# Designing a minibinder against MxaH

The target is MxaH from Hyphomicrobiales, and the site poses a mixed chemical problem. Its helices present three arginines (Arg97, Arg102 and Arg135) close to greasy or aromatic residues such as Met98, Met109 and Tyr146. Loops add Trp49, Pro52, Thr53 and a stretch around Gly93 to Thr95. A binder has to answer positive charge and cover nonpolar surface with the same few helices.

The target sequence: MNTSPSSLARLALSAALALALAGCPGESEPEKRERVTAPESDAIARKTWLQPTDSTDPDVWLASRDAGADVPANAPAAKDWHGVLDEADDRFGETSRMIANRAVQLETMLGEIGIRETAREIIADFSTLAGKGSRAGFSDLCQHYYNLRTQGLDRTAALAALADEPALKSGKPTP

The starting minibinder, 69 residues long: MNMTVEELSKKIGELLAKLRREGRMEDFDGNLEFEELQDLYWEMFVNGGDVDDETYKKALELYEKFSKQ

Predicted complex (target, then binder):
């Protein structure tokens, strides 16, 4: 058995390239790349929190975070996030802004204790716990999930423990 | 009435739990101050109760406003 795999891990280049911006008018600026790189192209992506008065749509913010650059509202990624947040909004009492904020912050807090779970995964998992129309408490779920994980429960065990959470039962519609 | 941050956080949590239990959370849909109260409550959780005076004062102000509802 032989393989010459040495060629496959090749292009380990430190690519310092990102420059071909179409800003090469006669006097390509006195120069600073940073000035040319459209400094506002990641202002949304760099937000760490949406204030109640922030006009940024949460779906655009989350999509921009994922991309590492600002995306337009009609981008497929923003539309995909819109669907995720709509599904959650049908189940939780919090607004989409609050759900997005909580999930991003929980992702960060989990990362600080060595747990890798994305905001998208968090929202999707908690949405499986809450009944449609129940107006369940997303923030309460986030707090208790974090506490359970810090106590050493893995994802599956923590989600199972959350299934009995009183916040899931508030406003629960029953036929 | 001077409450500690921990006591204020507990009071806010009790208020929110009461409103949810009574089905009254939706009465405040679209109310930016109520959203801010919930954000401040979350911030108290995230920081382990270590919030600055401005955050505490705003949270207390909003708590008092909504506890009368």
């Amino acid at each position: 058995m032989n393989t010459s795999p040495s060629s496959l891990a090749r292009l380990a280049l430190s690519a310092a390239l990102a420059l071909a911006l179409a800003g090469c008018p006669g006097e390509s600026e006195p120069e600073k790349r940073e000035r040319v790189t459209a400094p506002e192209s990641d202002a949304i992506a760099r937000k760490t929190w949406l204030q109640p008065t922030d006009s940024t749509d949460p779906d655009v913010w989350l999509a921009s975070r994922d991309a590492g650059a600002d995306v337009p509202a009609n981008a497929p990624a923003a539309k995909d996030w819109h669907g995720v947040l709509d599904e959650a909004d049908d189940r939780f009492g919090e607004t989409s802004r609050m759900i997005a904020n909580r999930a991003v912050q929980l992702e960060t807090m989990l990362g600080e204790i060595g747990i890798r779970e994305t905001a998208r995964e968090i929202i999707a998992d908690f949405s499986t716990l809450a009944g449609k129309g129940s107006r369940a408490g997303f923030s309460d779920l986030c707090q208790h999930y974090y506490n359970l994980r810090t106590q050493g429960l893995d994802r599956t065990a923590a989600l199972a423990a959350l299934a009995d959470e009183p916040a899931l039962k508030s406003g629960k519609p029953t036929p | 009435m001077n409450m500690t941050v921990e006591e204020l956080s507990k009071k806010i949590g009790e208020l929110l739990a009461k409103l949810r239990r009574e089905g009254r959370m939706e009465d405040f849909d679209g109310n930016l101050e109520f959203e801010e109260l919930q954000d401040l409550y979350w911030e108290m959780f995230v920081n382990g109760g270590d919030v600055d005076d401005e955050t505490y004062k705003k949270a207390l102000e909003l708590y008092e406003k909504f506890s009368k509802q």

In the starting model, binder helix 3 lies across the centre of the site. Its Trp42 packs against target residues Trp49, Arg102, Gln105, Cys142 and Gln143, and Phe45 covers Met109, Gln143 and Tyr146. Binder acids Glu26, Asp29, Glu35 and Asp39 pair with target arginines. Structures and binding outcomes alike are computed here; none has been measured. Each trial is compared with the current lead, which at first is the starting design.

## 1. Positions 29, 33, 42 and 53

In the variant with lysine in place of Asp29, aspartate in place of Glu33, phenylalanine in place of Trp42 and glutamate in place of Asp53, the interaction with the target is predicted to be weakened, so the lead stays. On helix 2, Asp29 forms a salt bridge with the target's Arg135; Lys29 instead packs on Thr95, with its positive charge near that arginine. Repulsion between like charges probably contributes. On helix 3, Phe42 keeps most of the tryptophan's contacts but loses Trp49 and a hydrogen bond to Gln105. Positions 33 and 53 make no steady contact before or after.

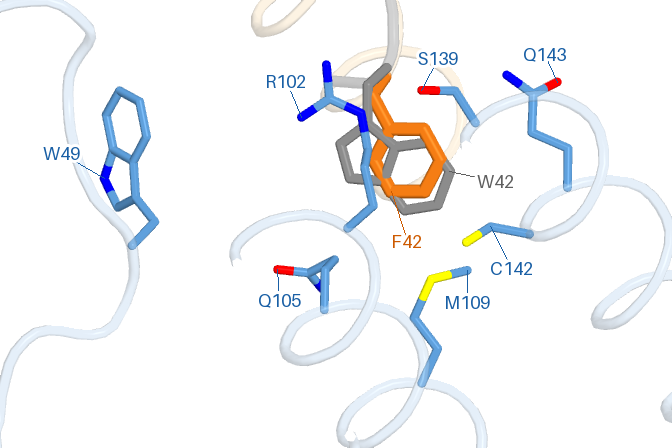
Phenylalanine (orange) in place of the binder's Trp42 (gray), with target residues including Trp49, Arg102, Gln105 and Gln143 in blue. Here and below, any dashes link polar atoms that lie close in one sampled model; the discussion ignores those that don't recur across predictions.

## 2. Positions 20, 26, 35 and 39

Under lysine in place of Arg20, leucine in place of Glu26, proline in place of Glu35 and serine in place of Asp39, the interface with the target is predicted to become far weaker, and the lead is unchanged. The variant has no trustworthy modelled placement, so only the old contacts can be read. Arg20 hydrogen-bonds to the backbone of the target's Arg135 and packs on Ser170. Glu26 pairs with Arg135, Glu35 with Arg97, and Asp39 with both Arg97 and Arg102. Three acids facing arginines disappear together, which plausibly costs much of the charge pairing, though proline within helix 3 could also disturb the fold.

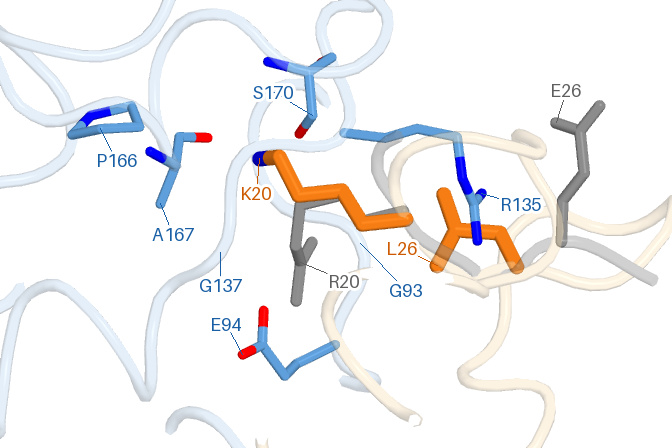
Lysine in place of Arg20 and leucine in place of Glu26, laid onto the earlier design's pose, near target residues Glu94, Arg135 and Ser170.

## 3. Positions 26 and 43

On the matter of aspartate in place of Glu26 and arginine in place of Glu43, binding is predicted to suffer, and the lead stays. The contacts do not show why. Asp26, on helix 2, keeps the packing and salt bridge with the target's Arg135 and adds both kinds of contact with Lys172. The binder's Arg20 also gains packing on Gly137. Residue 43 has no steady contact in either form, so the loss cannot be assigned to one mutation.

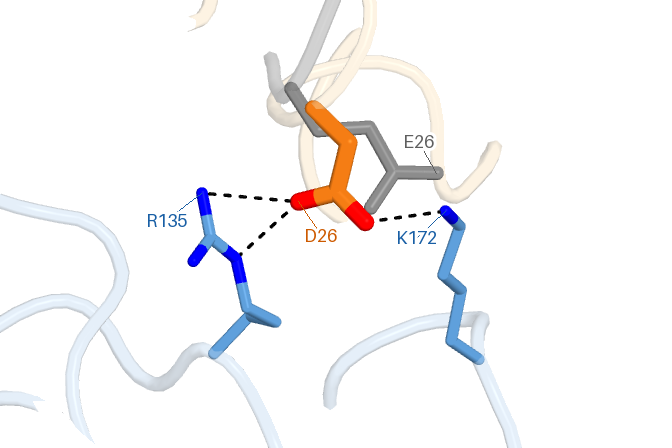
Aspartate in place of the binder's Glu26, with target residues Arg135 and Lys172.

## 4. Positions 15 and 41

If phenylalanine replaced Leu15 and histidine replaced Tyr41, binding of this binder to the target would probably be improved, according to the prediction. Both mutations are carried forward in the new current lead. Position 15, on helix 1, has no steady target contact before or after. On helix 3, Tyr41 only grazes the target's Gln143, and His41 has no lasting contact at all. Elsewhere Arg20 gains packing on Gly137, while Leu32 loses its packing on Pro52. These small changes do not explain the gain.

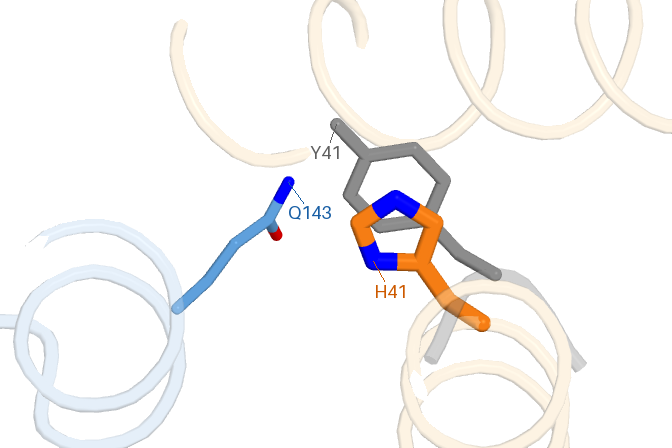
Histidine in place of the binder's Tyr41, with the target's Gln143.

## 5. Positions 21, 22, 26 and 45

In the variant with asparagine in place of Arg21, leucine in place of Glu22, aspartate in place of Glu26 and leucine in place of Phe45, the interaction with the target is predicted to be much weakened. The lead is kept. Phe45 packs on the target's Met109, Gln143 and Tyr146, whereas Leu45 only brushes Gln143. Asp26 loses the packing and salt bridge that Glu26 has with Arg135. Position 21 grazes Gly171 in both forms, and position 22 stays free of steady contact. Lost nonpolar coverage and lost charge pairing are both plausible causes, and this trial cannot separate them.

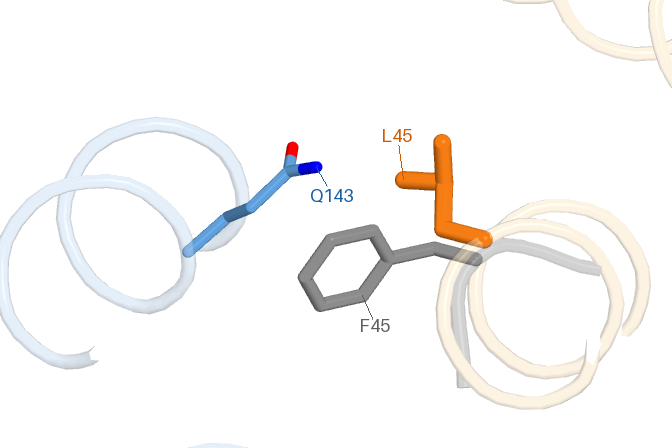
Leucine in place of the binder's Phe45, with the old binder laid onto the new pose, near the target's Gln143.

## 6. Positions 21, 32, 39 and 54

Under lysine in place of Arg21, tyrosine in place of Leu32, glutamate in place of Asp39 and lysine in place of Glu54, the interface with the target is predicted to become weaker, and the lead stays. Tyr32 looks productive by itself: it packs on the target's Pro52 and Thr53 and hydrogen-bonds to Thr53. Glu39, however, keeps only the salt bridge with Arg102, losing Arg97 and Trp49. The pose also shifts. Arg20 now pairs with the target's Glu94, while binder residues Glu26 and Asp29 lose Arg135. The lost acid-arginine pairs may outweigh the new contacts. Lys21 makes a backbone hydrogen bond to Arg135, and position 54 has no steady contact.

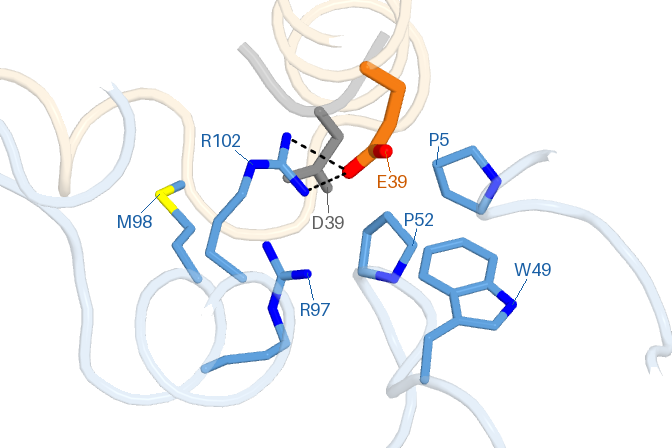
Glutamate in place of the binder's Asp39, with target residues including Trp49, Arg97, Met98 and Arg102.

## 7. Positions 31, 35 and 42

On the matter of aspartate in place of Asn31, alanine in place of Glu35 and phenylalanine in place of Trp42, binding is predicted to improve, and all three mutations enter the current lead. Glu35 gives up a salt bridge with the target's Arg97 and packing on Met98; Ala35 packs on Pro52 instead. Phe42 loses Trp49 and the hydrogen bond to Gln105 but gains packing on Met109 and Gln143. The pose shifts again: Arg20 and Met25 reach the target's Gly93, Arg21 gains a backbone hydrogen bond to Arg135, and Glu26 and Asp29 release Arg135. Better nonpolar coverage may help, but the mutations are not separated. The same change at 42 accompanied a loss in trial 1, so its effect may depend on its companions.

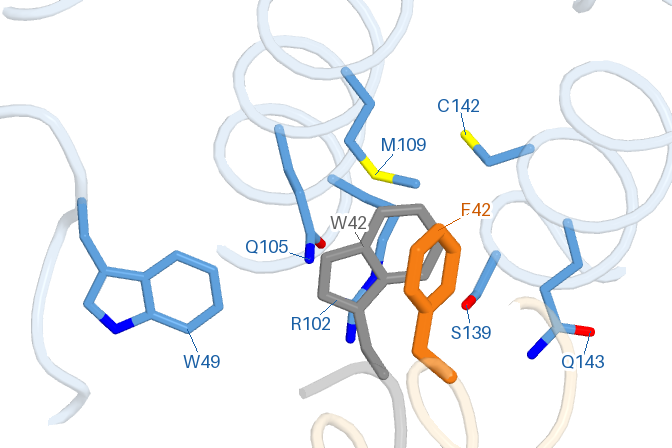
Phenylalanine in place of the binder's Trp42, with target residues including Trp49, Gln105, Met109 and Gln143.

## 8. Positions 21, 32 and 42

If lysine replaced Arg21, glutamate replaced Leu32 and tyrosine replaced Phe42, binding of this binder to the target would probably be severely compromised, by the model's estimate. The lead does not change. Glu32 still packs on the target's Pro52 and Thr53, but a charged side chain is likely a poorer partner for proline than leucine is. Tyr42 loses Met109, and Lys21 keeps its backbone hydrogen bond to Arg135 but not its packing on Gly171. Other binder contacts fade too, including Phe34 with Met98 and Val46 with Tyr146.

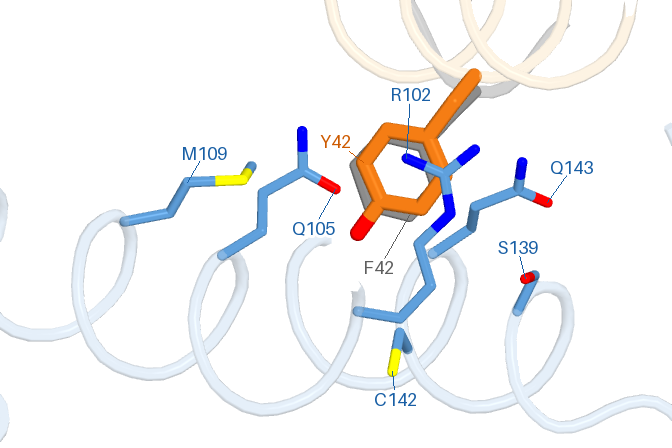
Tyrosine in place of the binder's Phe42, with target residues including Arg102, Gln105, Met109 and Gln143.

## 9. Positions 9, 28, 45 and 48

In the variant with alanine in place of Ser9, tyrosine in place of Phe28, leucine in place of Phe45 and asparagine in place of Gly48, the interaction with the target is predicted to be strengthened. All four mutations join the current lead. Leu45 keeps the packing on the target's Gln143 and loses His144. Tyr28 just reaches Met98, Asn48 just reaches Asn147, and position 9 has no steady contact. His41 loses a hydrogen bond to Gln143. The contacts leave the gain unexplained. Leucine at 45 also appeared in trial 5, in a losing combination, so it is neither reliably harmful nor shown to be helpful.

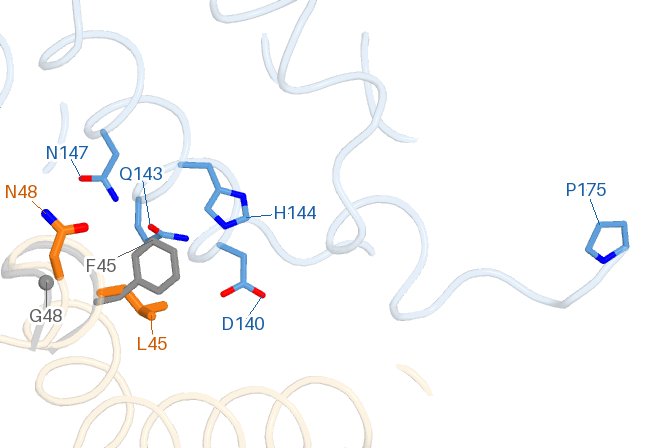
Leucine in place of the binder's Phe45 and asparagine in place of Gly48, with target residues including Gln143, His144 and Asn147.

## 10. Positions 31, 32 and 42

Under valine in place of Asp31, tryptophan in place of Leu32 and tyrosine in place of Phe42, the interface with the target is predicted to become neither clearly stronger nor clearly weaker, and the lead is retained. Trp32 packs on the target's Trp49, Gln51 and Pro52 and hydrogen-bonds to Thr53. Tyr42 keeps every contact of Phe42, and position 31 still only grazes Pro52. Against this, Asp29 loses its backbone hydrogen bond to Arg97 and Ala35 loses Pro52. The gains and losses may roughly cancel.

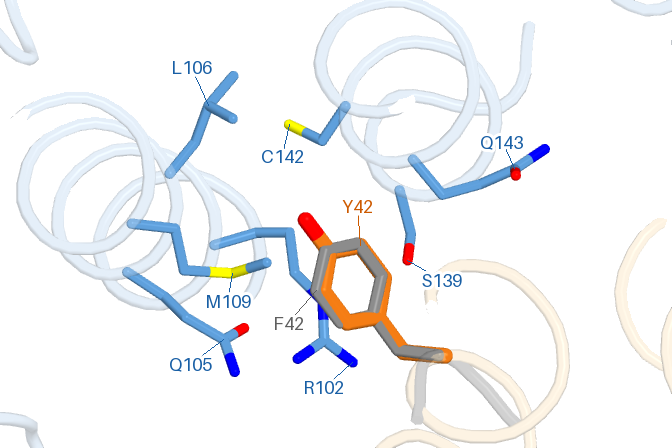
Tyrosine in place of the binder's Phe42, with target residues including Arg102, Gln105, Met109 and Gln143.

## 11. Positions 39 and 46

On the matter of glutamate in place of Asp39 and phenylalanine in place of Val46, binding is predicted to suffer, and the lead stays. Neither new residue loses a contact of its own. Glu39 keeps its salt bridge with the target's Arg102 and adds packing on Trp49, while Phe46 still covers Met109, Gln143 and Tyr146. The cost appears at the binder's Phe42, which loses Met109 and Gln143. The bulkier side chain at 46 may crowd that shared surface.

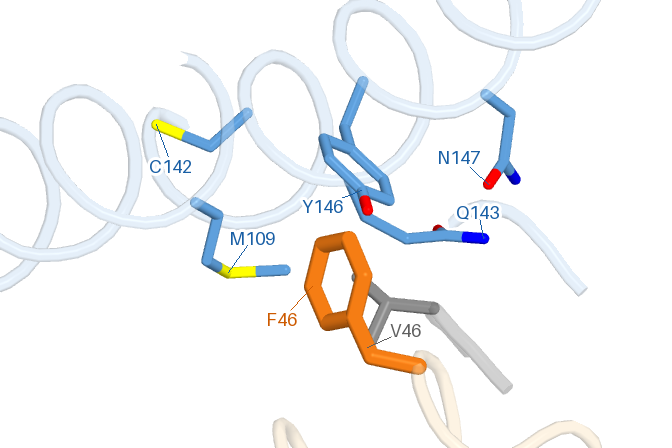
Phenylalanine in place of the binder's Val46, with target residues including Met109, Gln143 and Tyr146.

## 12. Positions 25 and 42

If leucine replaced Met25 and tyrosine replaced Phe42, binding of this binder to the target would probably be badly compromised, as the model sees it. The lead holds. Met25, on helix 2, packs on the target's Gly93 and Glu94; Leu25 merely grazes them. Tyr42 loses Met109. Asp29 loses its hydrogen bonds to Thr95 and Arg97, and Phe34 loses Met98. Since tyrosine at 42 is roughly neutral in trial 10's combination, the leucine is a suspect, but not a proven one.

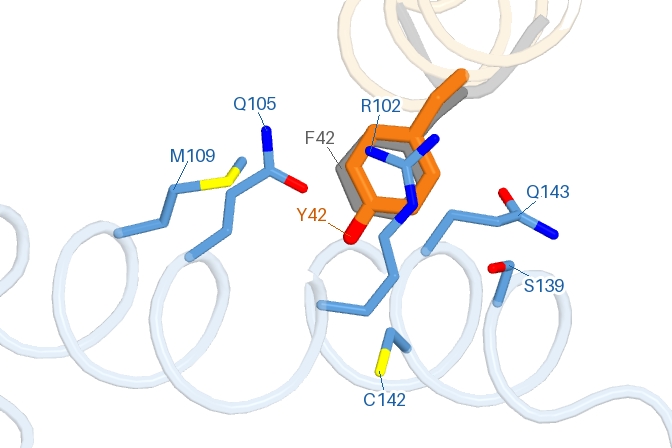
Tyrosine in place of the binder's Phe42, with target residues including Arg102, Gln105, Met109 and Gln143.

## 13. Positions 20, 21 and 32

In the variant with glutamine in place of Arg20, valine in place of Arg21 and alanine in place of Leu32, the interaction with the target is predicted to be drastically weakened, and the lead remains. No new pose is reliable enough to interpret. In the lead, Arg20 forms a salt bridge with the target's Asp140, hydrogen-bonds to Ser170 and packs around Gly93, Ala136 and Gly137. Neutral glutamine cannot replace that charge pair, which is one likely cost. Arg21's packing on Ser170 and Gly171 and Leu32's on Pro52 and Thr53 are also at stake.

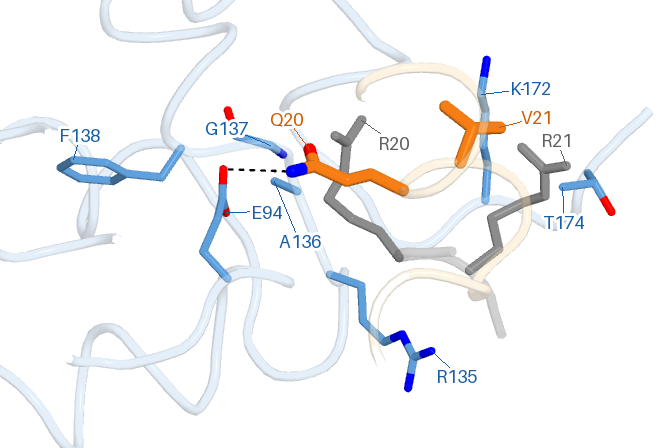
Glutamine in place of the binder's Arg20 and valine in place of Arg21, with target residues including Glu94, Arg135, Ala136 and Gly137.

## 14. Positions 29, 32, 42 and 48

Under glutamate in place of Asp29, phenylalanine in place of Leu32, methionine in place of Phe42 and leucine in place of Asn48, the interface with the target is predicted to become far weaker; the lead stands. Met42 keeps Met109, Cys142 and Gln143 but loses Arg102 and Gln105, perhaps because it lacks a broad aromatic face. Glu29 keeps its salt bridge with the target's Arg97 but loses the backbone hydrogen bond there. Phe32 retains Pro52 and Thr53 and adds Gln51, while Leu48 loses a marginal touch on Asn147.

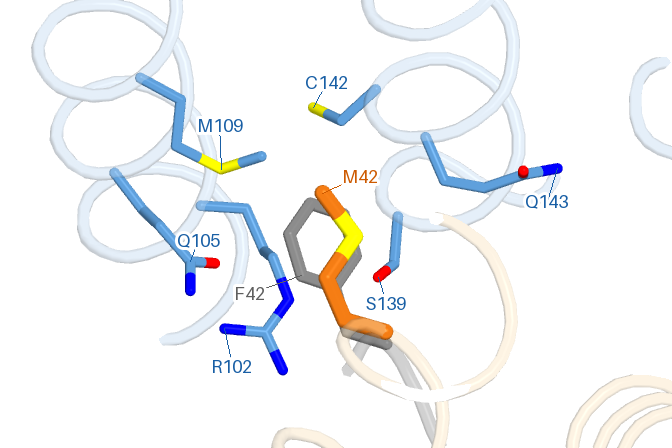
Methionine in place of the binder's Phe42, with target residues including Arg102, Gln105, Met109 and Gln143.

## 15. Positions 29, 31 and 42

On the matter of lysine in place of Asp29, asparagine in place of Asp31 and tyrosine in place of Phe42, binding is predicted to suffer greatly, and the lead is kept. The variant's placement is too uncertain to read. In the lead, Asp29 forms a salt bridge with the target's Arg97 and hydrogen-bonds to Thr95. Lysine reverses the charge beside an arginine, a plausible source of trouble, as in trial 1. Asp31 only grazes Pro52.

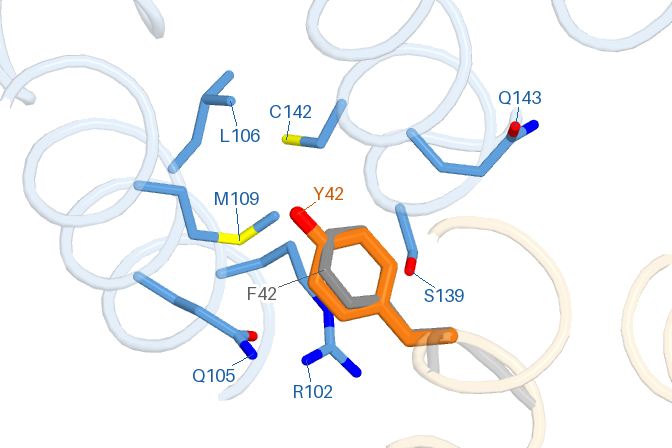
Tyrosine in place of the binder's Phe42, laid onto the earlier design's pose, with target residues including Arg102, Gln105 and Met109.

## 16. Positions 21, 32, 34 and 45

If glutamate replaced Arg21, alanine replaced Leu32, tryptophan replaced Phe34 and asparagine replaced Leu45, binding of this binder to the target would probably be heavily compromised, the model suggests. The lead is unchanged. Asn45 gains hydrogen bonds to the target's Gln143 and Asn147, yet other contacts thin out. Ala32 no longer reaches Pro52 or Thr53, probably because it is too small. Trp34 loses Met98, and Glu21 only grazes Arg135, Gly171 and Lys172.

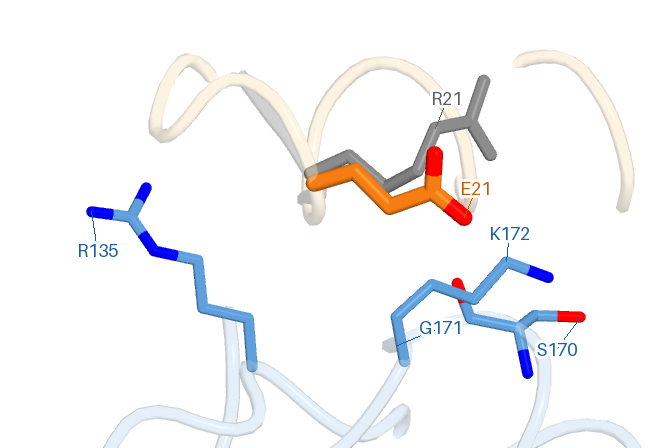
Glutamate in place of the binder's Arg21, with target residues Arg135, Ser170, Gly171 and Lys172.

## 17. Positions 20, 23, 26 and 34

In the variant with lysine in place of Arg20, histidine in place of Gly23, tryptophan in place of Glu26 and asparagine in place of Phe34, the interaction with the target is predicted to be profoundly weakened, leaving the lead in place. Again no dependable pose emerges. Arg20's contacts with Asp140 and Ser170 and Phe34's packing on Met98 are the main ones at risk; Gly23 and Glu26 only graze the target. Polar asparagine is likely a poor substitute for phenylalanine against methionine, but the four effects cannot be separated.

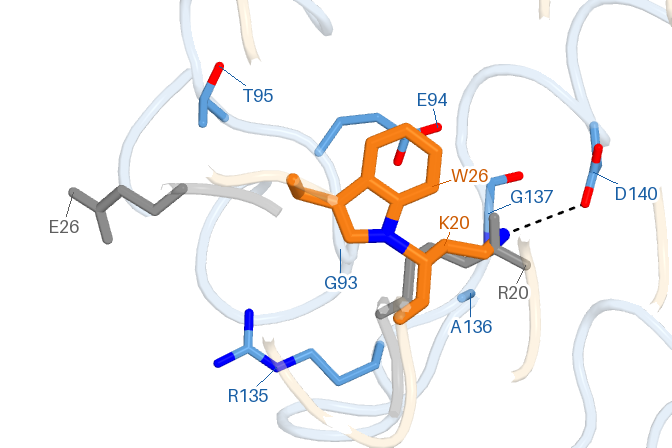
Lysine in place of the binder's Arg20 and tryptophan in place of Glu26, with target residues including Glu94, Thr95, Arg135 and Asp140.

## 18. Positions 17 and 21

Under tyrosine in place of Ala17 and aspartate in place of Arg21, the interface with the target is predicted to become far weaker, and the lead stays. The new arrangement cannot be modelled with confidence. Ala17 lightly touches the target's Ser170, while Arg21 packs on Ser170 and Gly171 and makes a backbone hydrogen bond to Arg135. Tyrosine is much larger than alanine and may not fit at this close approach.

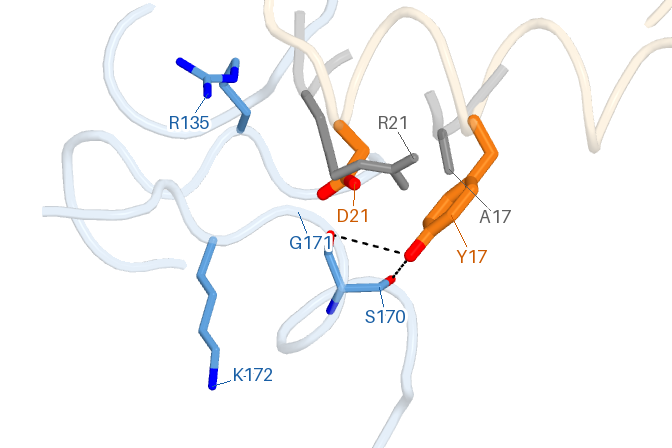
Tyrosine in place of the binder's Ala17 and aspartate in place of Arg21, with target residues Arg135, Ser170, Gly171 and Lys172.

## The final design

The overall best is the lead set in trial 9, which combines the mutations of trials 4, 7 and 9. It is predicted to bind far better than the starting design, and its modelled interface is confident.

The final sequence: MNMTVEELAKKIGEFLAKLRREGRMEDYDGDLEFAELQDLHFEMLVNNGDVDDETYKKALELYEKFSKQ

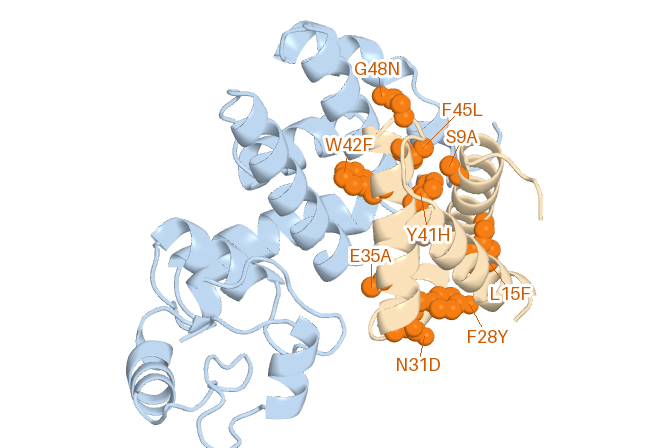
The whole final complex, with the target in pale blue, the binder in pale orange and the side chains that differ from the start as orange spheres.

## What this target wants from a binder

The predictions favor a nonpolar strip on helix 3 flanked by well-placed charges. At position 42 they favor an aromatic side chain over Met109, Cys142 and Gln143: phenylalanine serves in the final design, tyrosine is tolerated in one combination, and methionine appears only in a loss. Position 32 favors a sizeable nonpolar or aromatic residue against Pro52 and Thr53; alanine and glutamate appear only in large losses. Phe34 on Met98 and Val46 near Tyr146 are best kept.

For charge, the predictions favor arginine at 20, facing Asp140, and aspartate at 29 and 39, facing Arg97 and Arg102. Lysine at 29 is best avoided, and even glutamate at 29 or 39 appears only in losing combinations. Arg21 is also worth keeping, as every replacement tried there accompanies a loss.

Most mutations were tested in groups, so these are leanings rather than isolated effects. Some gains, notably in trials 4 and 9, have no clear explanation in the contacts.